# Mutating a minibinder against an alpha-fimbriae chaperone protein

The target is an alpha-fimbriae chaperone protein from Gammaproteobacteria.

Target sequence: MWFHSSIDPRRGTLKNNGTLRVPLREIGICDADSSCKWIKEDATIYPDTERKLKTLTKTQGQKYKFRYFNWVNKTAEEADLPVVQ

Starting binder sequence: MTEAEFEAMIRRKLAGRLSPANIERAVRILTANFRAEKNPEVEVRLYIVDGGVRKAFDFTKRKAN

Every structure and effect described here comes from comparing computer predictions of the complex, and none is measured.

## Mutant 1: R45N

What happens when R45, in the binder's first strand, becomes a shorter, neutral asparagine?

Result: The mutant is predicted to bind more weakly than the starting design, which remains the baseline. Neither can be placed reliably on the target, so there are no dependable contacts to explain the drop.

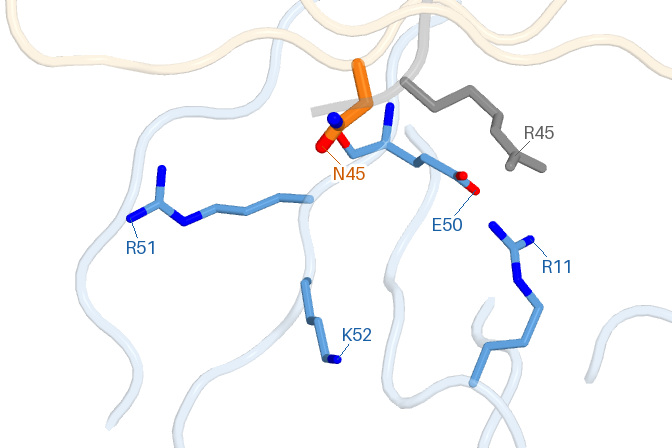
R45N near target R11, E50, R51 and K52, with the old side chain in gray, the new one in orange and target residues in blue. The close-ups each come from a single predicted structure, whose polar contacts are dashed; only those that persist from model to model count as bonds in the text.

## Mutant 2: E37W

How does the binder respond to a bulky tryptophan in place of its loop residue E37?

Result: Predicted affinity falls, and the mutation is dropped. A negative charge gives way to a large aromatic ring, but the binder's placement is uncertain with either, leaving the cause open.

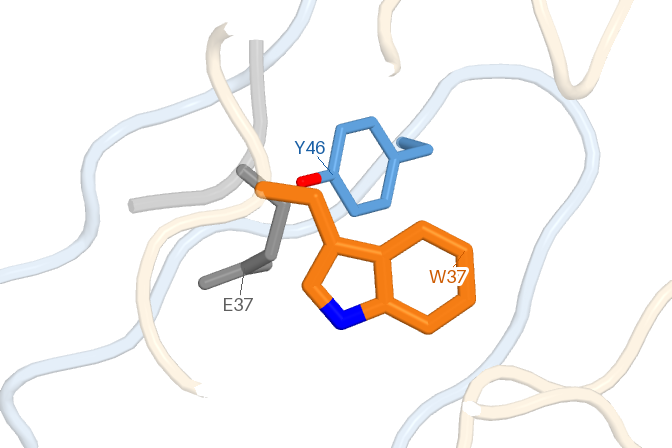
E37W near target Y46, with the old binder laid onto the new pose.

## Mutant 3: V42W

What does tryptophan do at V42, in the binder's first strand?

Result: The modelled interaction is about as strong as before. The extra hydrophobic surface brings no well-defined docking, and valine stays.

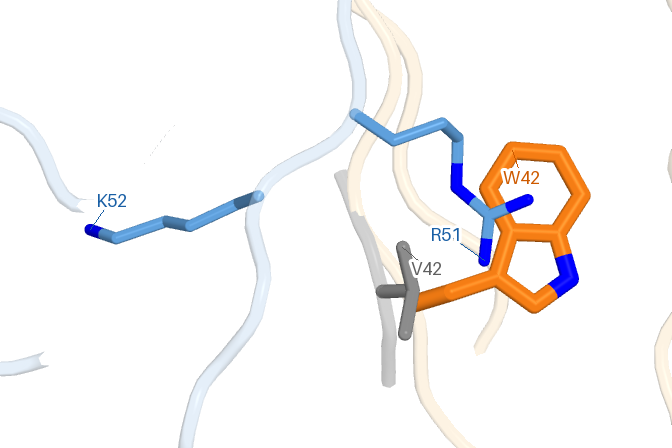
V42W near target R51 and K52.

## Mutant 4: E37Q

Glutamine has nearly the shape of glutamate without the charge. How does it fare at binder position 37?

Result: The modelled interaction gets weaker, so the baseline is unchanged. Both substitutions so far at this position remove a charge, which may matter, but neither complex is certain enough to identify a partner for it.

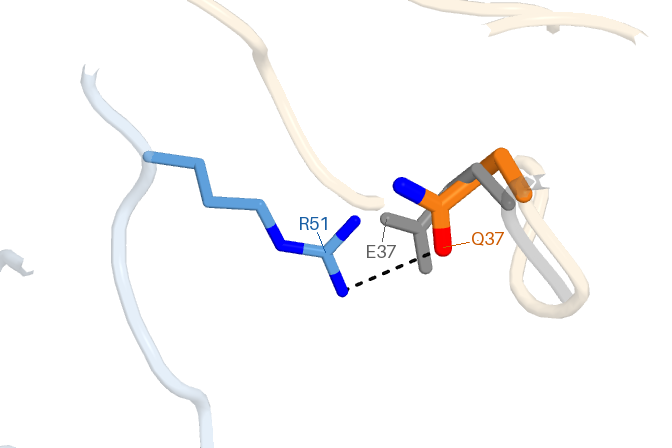
E37Q near target R51.

## Mutant 5: A32F

What follows when the small A32, in the binder's second helix, grows into phenylalanine?

Result: This mutant is predicted to bind more weakly and is set aside. A ring needs much more room than a methyl group, though the docking is too uncertain in both designs to blame crowding.

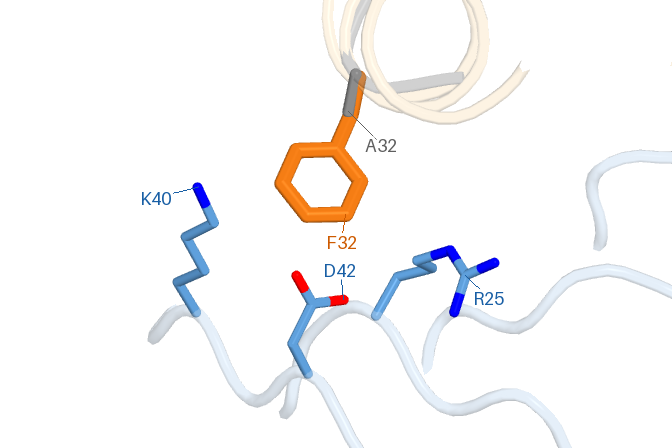
A32F near target R25, K40 and D42, with the old binder laid onto the new pose.

## Mutant 6: K61I

In the binder's second strand, what is the effect of exchanging the charged K61 for hydrophobic isoleucine?

Result: Predicted affinity rises sharply, and K61I becomes the baseline. The binder now takes a well-defined position on the target, yet I61 makes no consistent contact with it, so the benefit appears indirect. Branched side chains such as isoleucine favor strands, and this one may steady the binder's own fold.

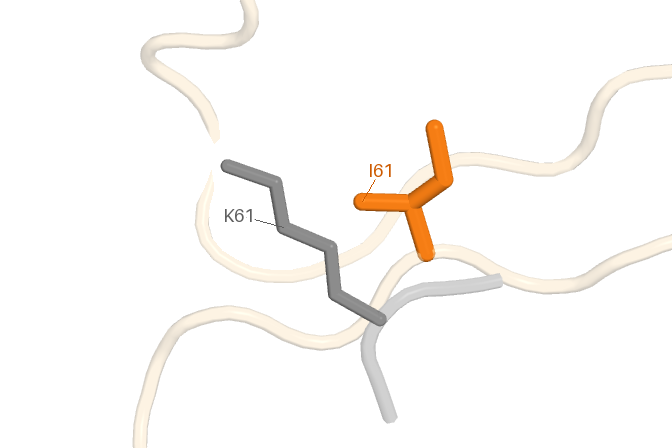
K61I, with no target residue near enough to draw.

## Mutant 7: E37Q

What does the binder's loop mutation E37Q do now that I61 is present?

Result: The mutant is predicted to bind far more weakly, and E37 is retained. In the baseline, this glutamate forms a salt bridge with target R51. With glutamine, the complex loses its reliable arrangement. Since the two side chains are so alike in size, the negative charge is probably what suits this spot.

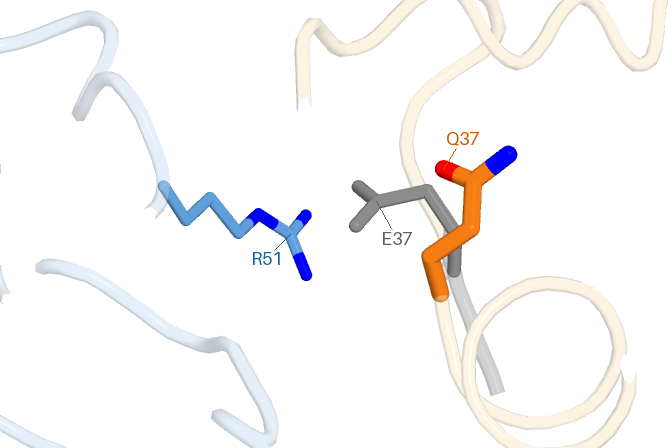
E37Q near target R51.

## Mutant 8: R45L

How does leucine compare with arginine at position 45 of the binder's first strand?

Result: The modelled interaction gets much weaker, and the baseline stands. Binder R45 makes a backbone-to-backbone hydrogen bond with target E50, while its positive charge lies near that of target R11. Removing that repulsion might seem helpful, but the leucine mutant can no longer be docked with confidence. These contacts do not explain why.

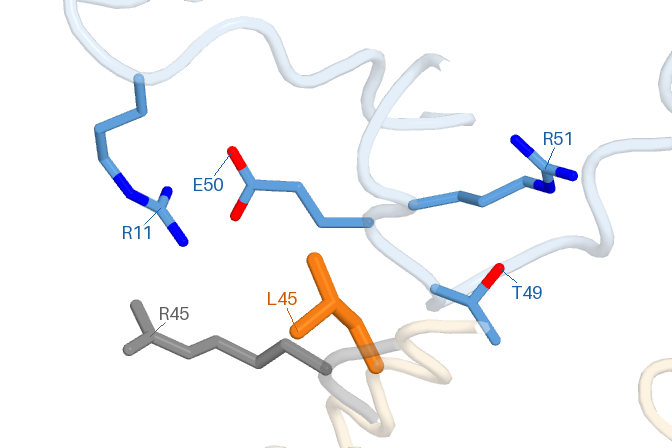
R45L near target R11, T49, E50 and R51, with the mutant laid onto the earlier design's pose.

## Mutant 9: I48M

What comes of replacing the branched I48, in the binder's first strand, with flexible methionine?

Result: The binder is predicted to bind more tightly, and M48 joins I61 in the baseline. Neither the old nor the new residue is in regular contact with the target. Methionine might fit better within the binder and help position the strand, but that is conjecture.

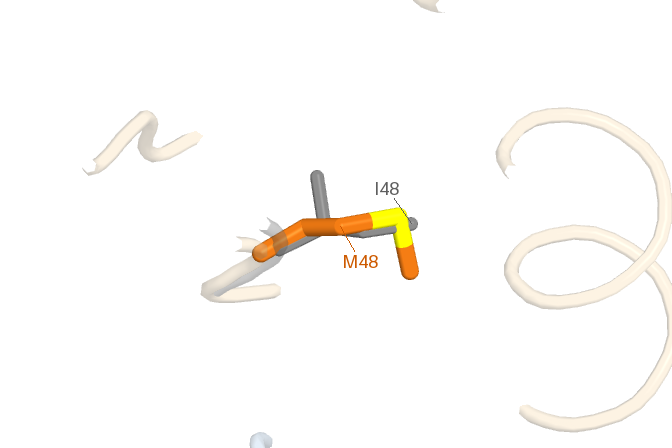
I48M, with no target residue near enough to draw.

## Mutant 10: I29Q

What happens when polar glutamine replaces I29 in the binder's second helix?

Result: Predicted affinity falls steeply, so isoleucine stays. I29 only grazes target Y46, P47, D48 and T49. Q29 engages them more directly, resting against Y46 and hydrogen bonding to T49 and the backbone of P47. Binder Y47 also gains packing against target D48.

The costs lie elsewhere. Binder R25 loses its salt bridge with target D48, binder L46 loses its packing against that same residue, and binder A32 loses its backbone hydrogen bond to target Y46. Glutamine seems to shift the interface, making its own contacts at the expense of more useful ones.

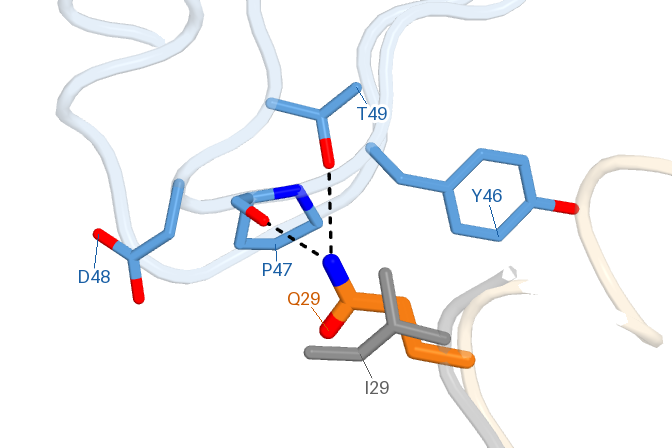
I29Q near target Y46, P47, D48 and T49.

## Mutant 11: E37D

Aspartate carries the same charge as glutamate on a shorter side chain. What does it do at binder position 37?

Result: The mutant is predicted to bind much more weakly and is not kept. D37 still forms the salt bridge with target R51, but neighboring binder K38 loses its own with target D42. Perhaps the loop must move to bring the shorter side chain within reach. Length apparently matters here as well as charge.

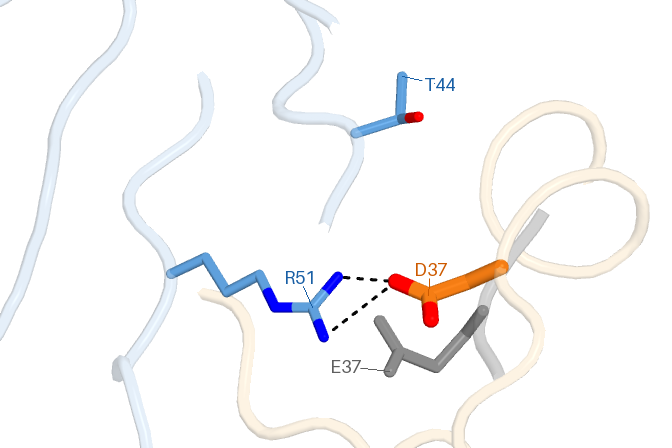
E37D near target T44 and R51.

## Mutant 12: N39E

How does a negative charge fare at N39, in the same binder loop?

Result: The modelled interaction gets stronger, and N39E is carried forward with I48M and K61I. Asparagine lies against target K54 and hydrogen bonds to it. Glutamate keeps the packing and forms a salt bridge with the lysine. The gain plausibly comes from giving an existing partner a complementary charge.

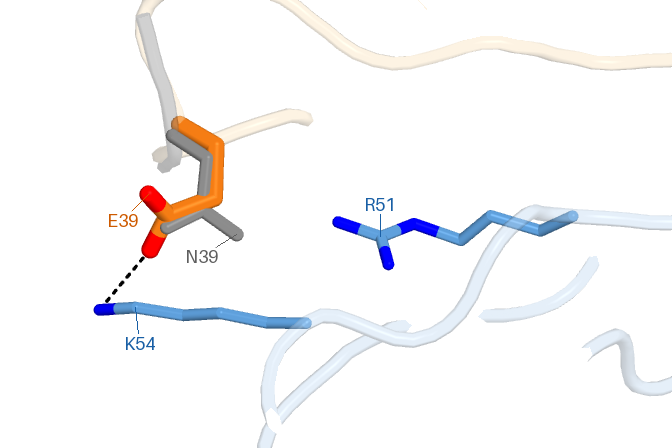
N39E near target R51 and K54.

## Mutant 13: R45L

With M48 and E39 now in the binder, what is the effect of leucine at strand position 45?

Result: Predicted affinity again falls a long way, and R45 stays. This time the mutant's contacts can be read. L45 keeps the backbone hydrogen bond with target E50 and removes the like-charge pairing with target R11, but binder L46 no longer rests against target D48.

Asparagine also fares worse at this position in the starting design. Arginine may therefore help seat the strand in a way neither replacement can, outweighing any repulsion.

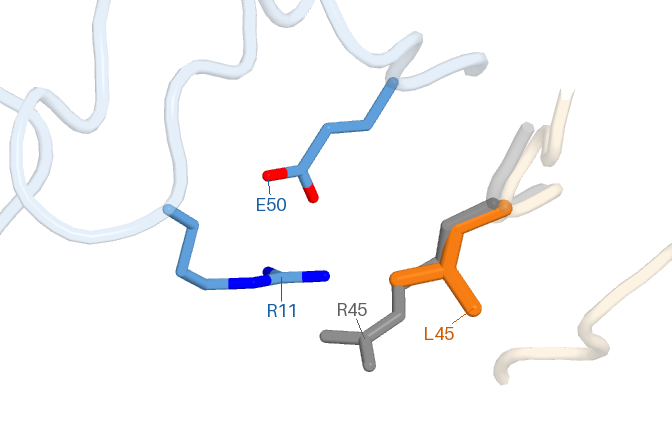
R45L near target R11 and E50.

## Mutant 14: E37V

What does a small hydrophobic valine do in place of the binder's loop residue E37?

Result: The modelled interaction becomes far weaker, leaving the baseline as it is. Valine only brushes target R51, where glutamate forms a salt bridge. Binder E39 switches to R51 and gives up its bridge with target K54. In the second helix, binder A32 loses its backbone hydrogen bond to target Y46, and binder A36 loses its packing against that tyrosine.

Taken with the tryptophan, glutamine and aspartate mutants, this suggests that glutamate's combination of charge and reach holds the loop, and perhaps the adjoining helix, in place.

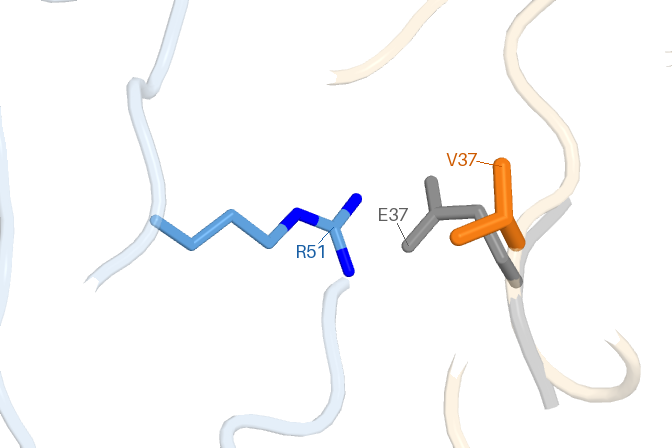
E37V near target R51.

## Mutant 15: N33R

How does the binder's second helix respond when N33 becomes a long, positive arginine?

Result: This mutant is predicted to bind far more weakly, so asparagine is kept. N33 sits against target Y46, whereas with arginine the binder's placement becomes uncertain. The larger side chain may not fit, or its charge may be unwelcome near target R51. This mutant alone cannot separate those possibilities.

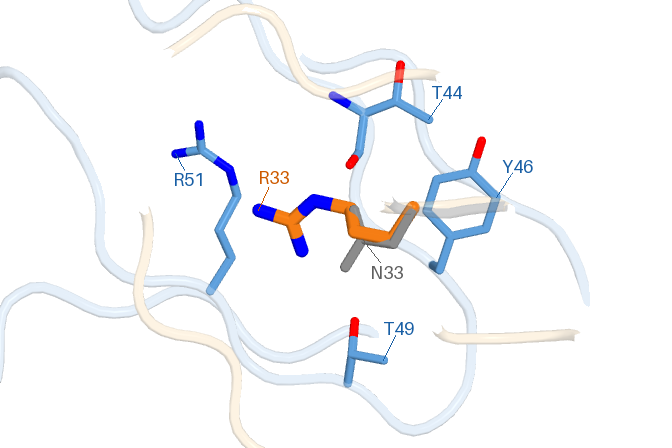
N33R near target T44, Y46, T49 and R51, with the mutant laid onto the earlier design's pose.

## Mutant 16: I23V

What is the effect of trimming I23, in the binder's second helix, to valine?

Result: Predicted affinity is essentially unchanged, and the mutation is not adopted. Neither side chain makes lasting contact with the target, and the binder seems to tolerate losing one carbon here.

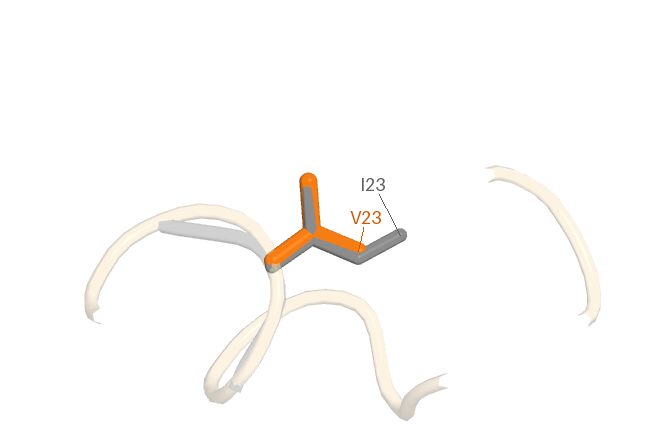
I23V, with no target residue near enough to draw.

## Mutant 17: R17E

What follows from reversing the charge of the binder's loop residue R17?

Result: The mutant is predicted to bind about as tightly as the baseline, which keeps R17. Neither residue consistently meets the target. Set beside N39E, this suggests that added negative charge helps when it has a specific partner.

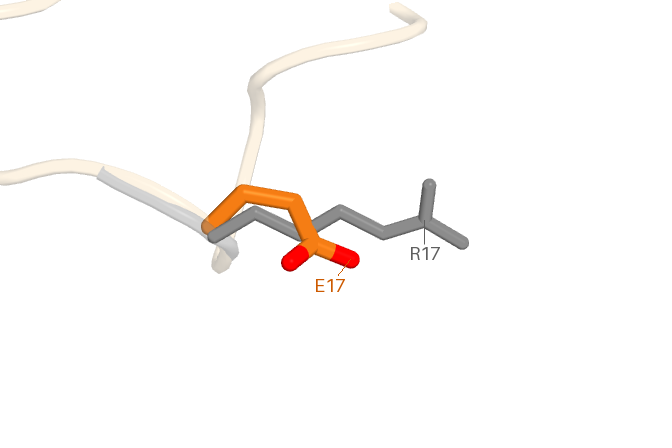
R17E, with no target residue near enough to draw.

## Mutant 18: I10V

How does shortening I10 to valine affect the design, given its place in the binder's first helix?

Result: The modelled interaction holds roughly steady, and isoleucine remains. The position has no persistent target contact before or after, and the mutation preserves its hydrophobic character.

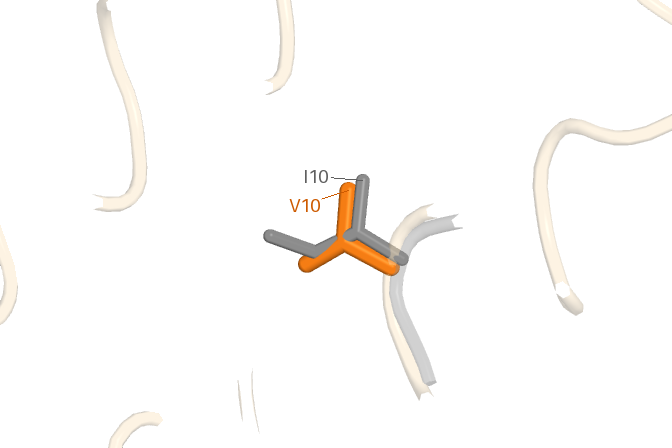
I10V, with no target residue near enough to draw.

## What the target wants from a binder

The best design combines N39E, I48M and K61I. It is predicted to bind far more tightly than the starting design, and its interface is modelled with confidence.

Final binder sequence: MTEAEFEAMIRRKLAGRLSPANIERAVRILTANFRAEKEPEVEVRLYMVDGGVRKAFDFTIRKAN

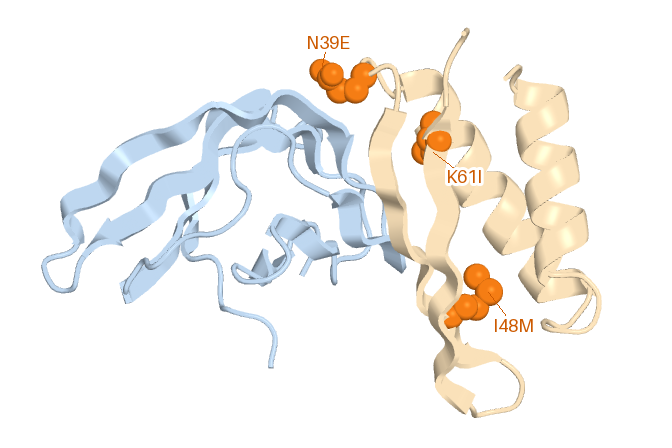
The whole final complex, with the target in pale blue, the binder in pale orange and the side chains that differ from the start as orange spheres.

The predictions favor a binder that lays a strand alongside the target's strand from D48 to K52. Binder E43, R45 and Y47 make backbone hydrogen bonds with target K52, E50 and D48, respectively. Hydrophobic side chains support this pairing: binder V42 lies against target R51, V44 against T49 and R51, and L46 against D48. Binder Y47 rests on target K15 and E50 and also hydrogen bonds to E50. Arginine is preferred over asparagine or leucine at position 45, despite the nearby target R11.

Around that strand, the predictions favor matched charges. Binder R25 pairs with target D48, while glutamates at binder positions 37 and 39 meet target R51 and K54. Position 37 appears to need both the charge and the full length of glutamate.

Target Y46 is cradled by the compact binder residues A32, N33 and A36, with I29 close by. The modelled results argue against arginine at 33, glutamine at 29 and, less clearly, phenylalanine at 32. Away from the contacts, they favor I61 and M48, probably through effects on the binder's own structure, and are indifferent to the changes tried at 10, 17 and 23. Above all, they discourage gaining a contact or removing a repulsion at the cost of the surrounding contacts with target Y46, D48 and R51.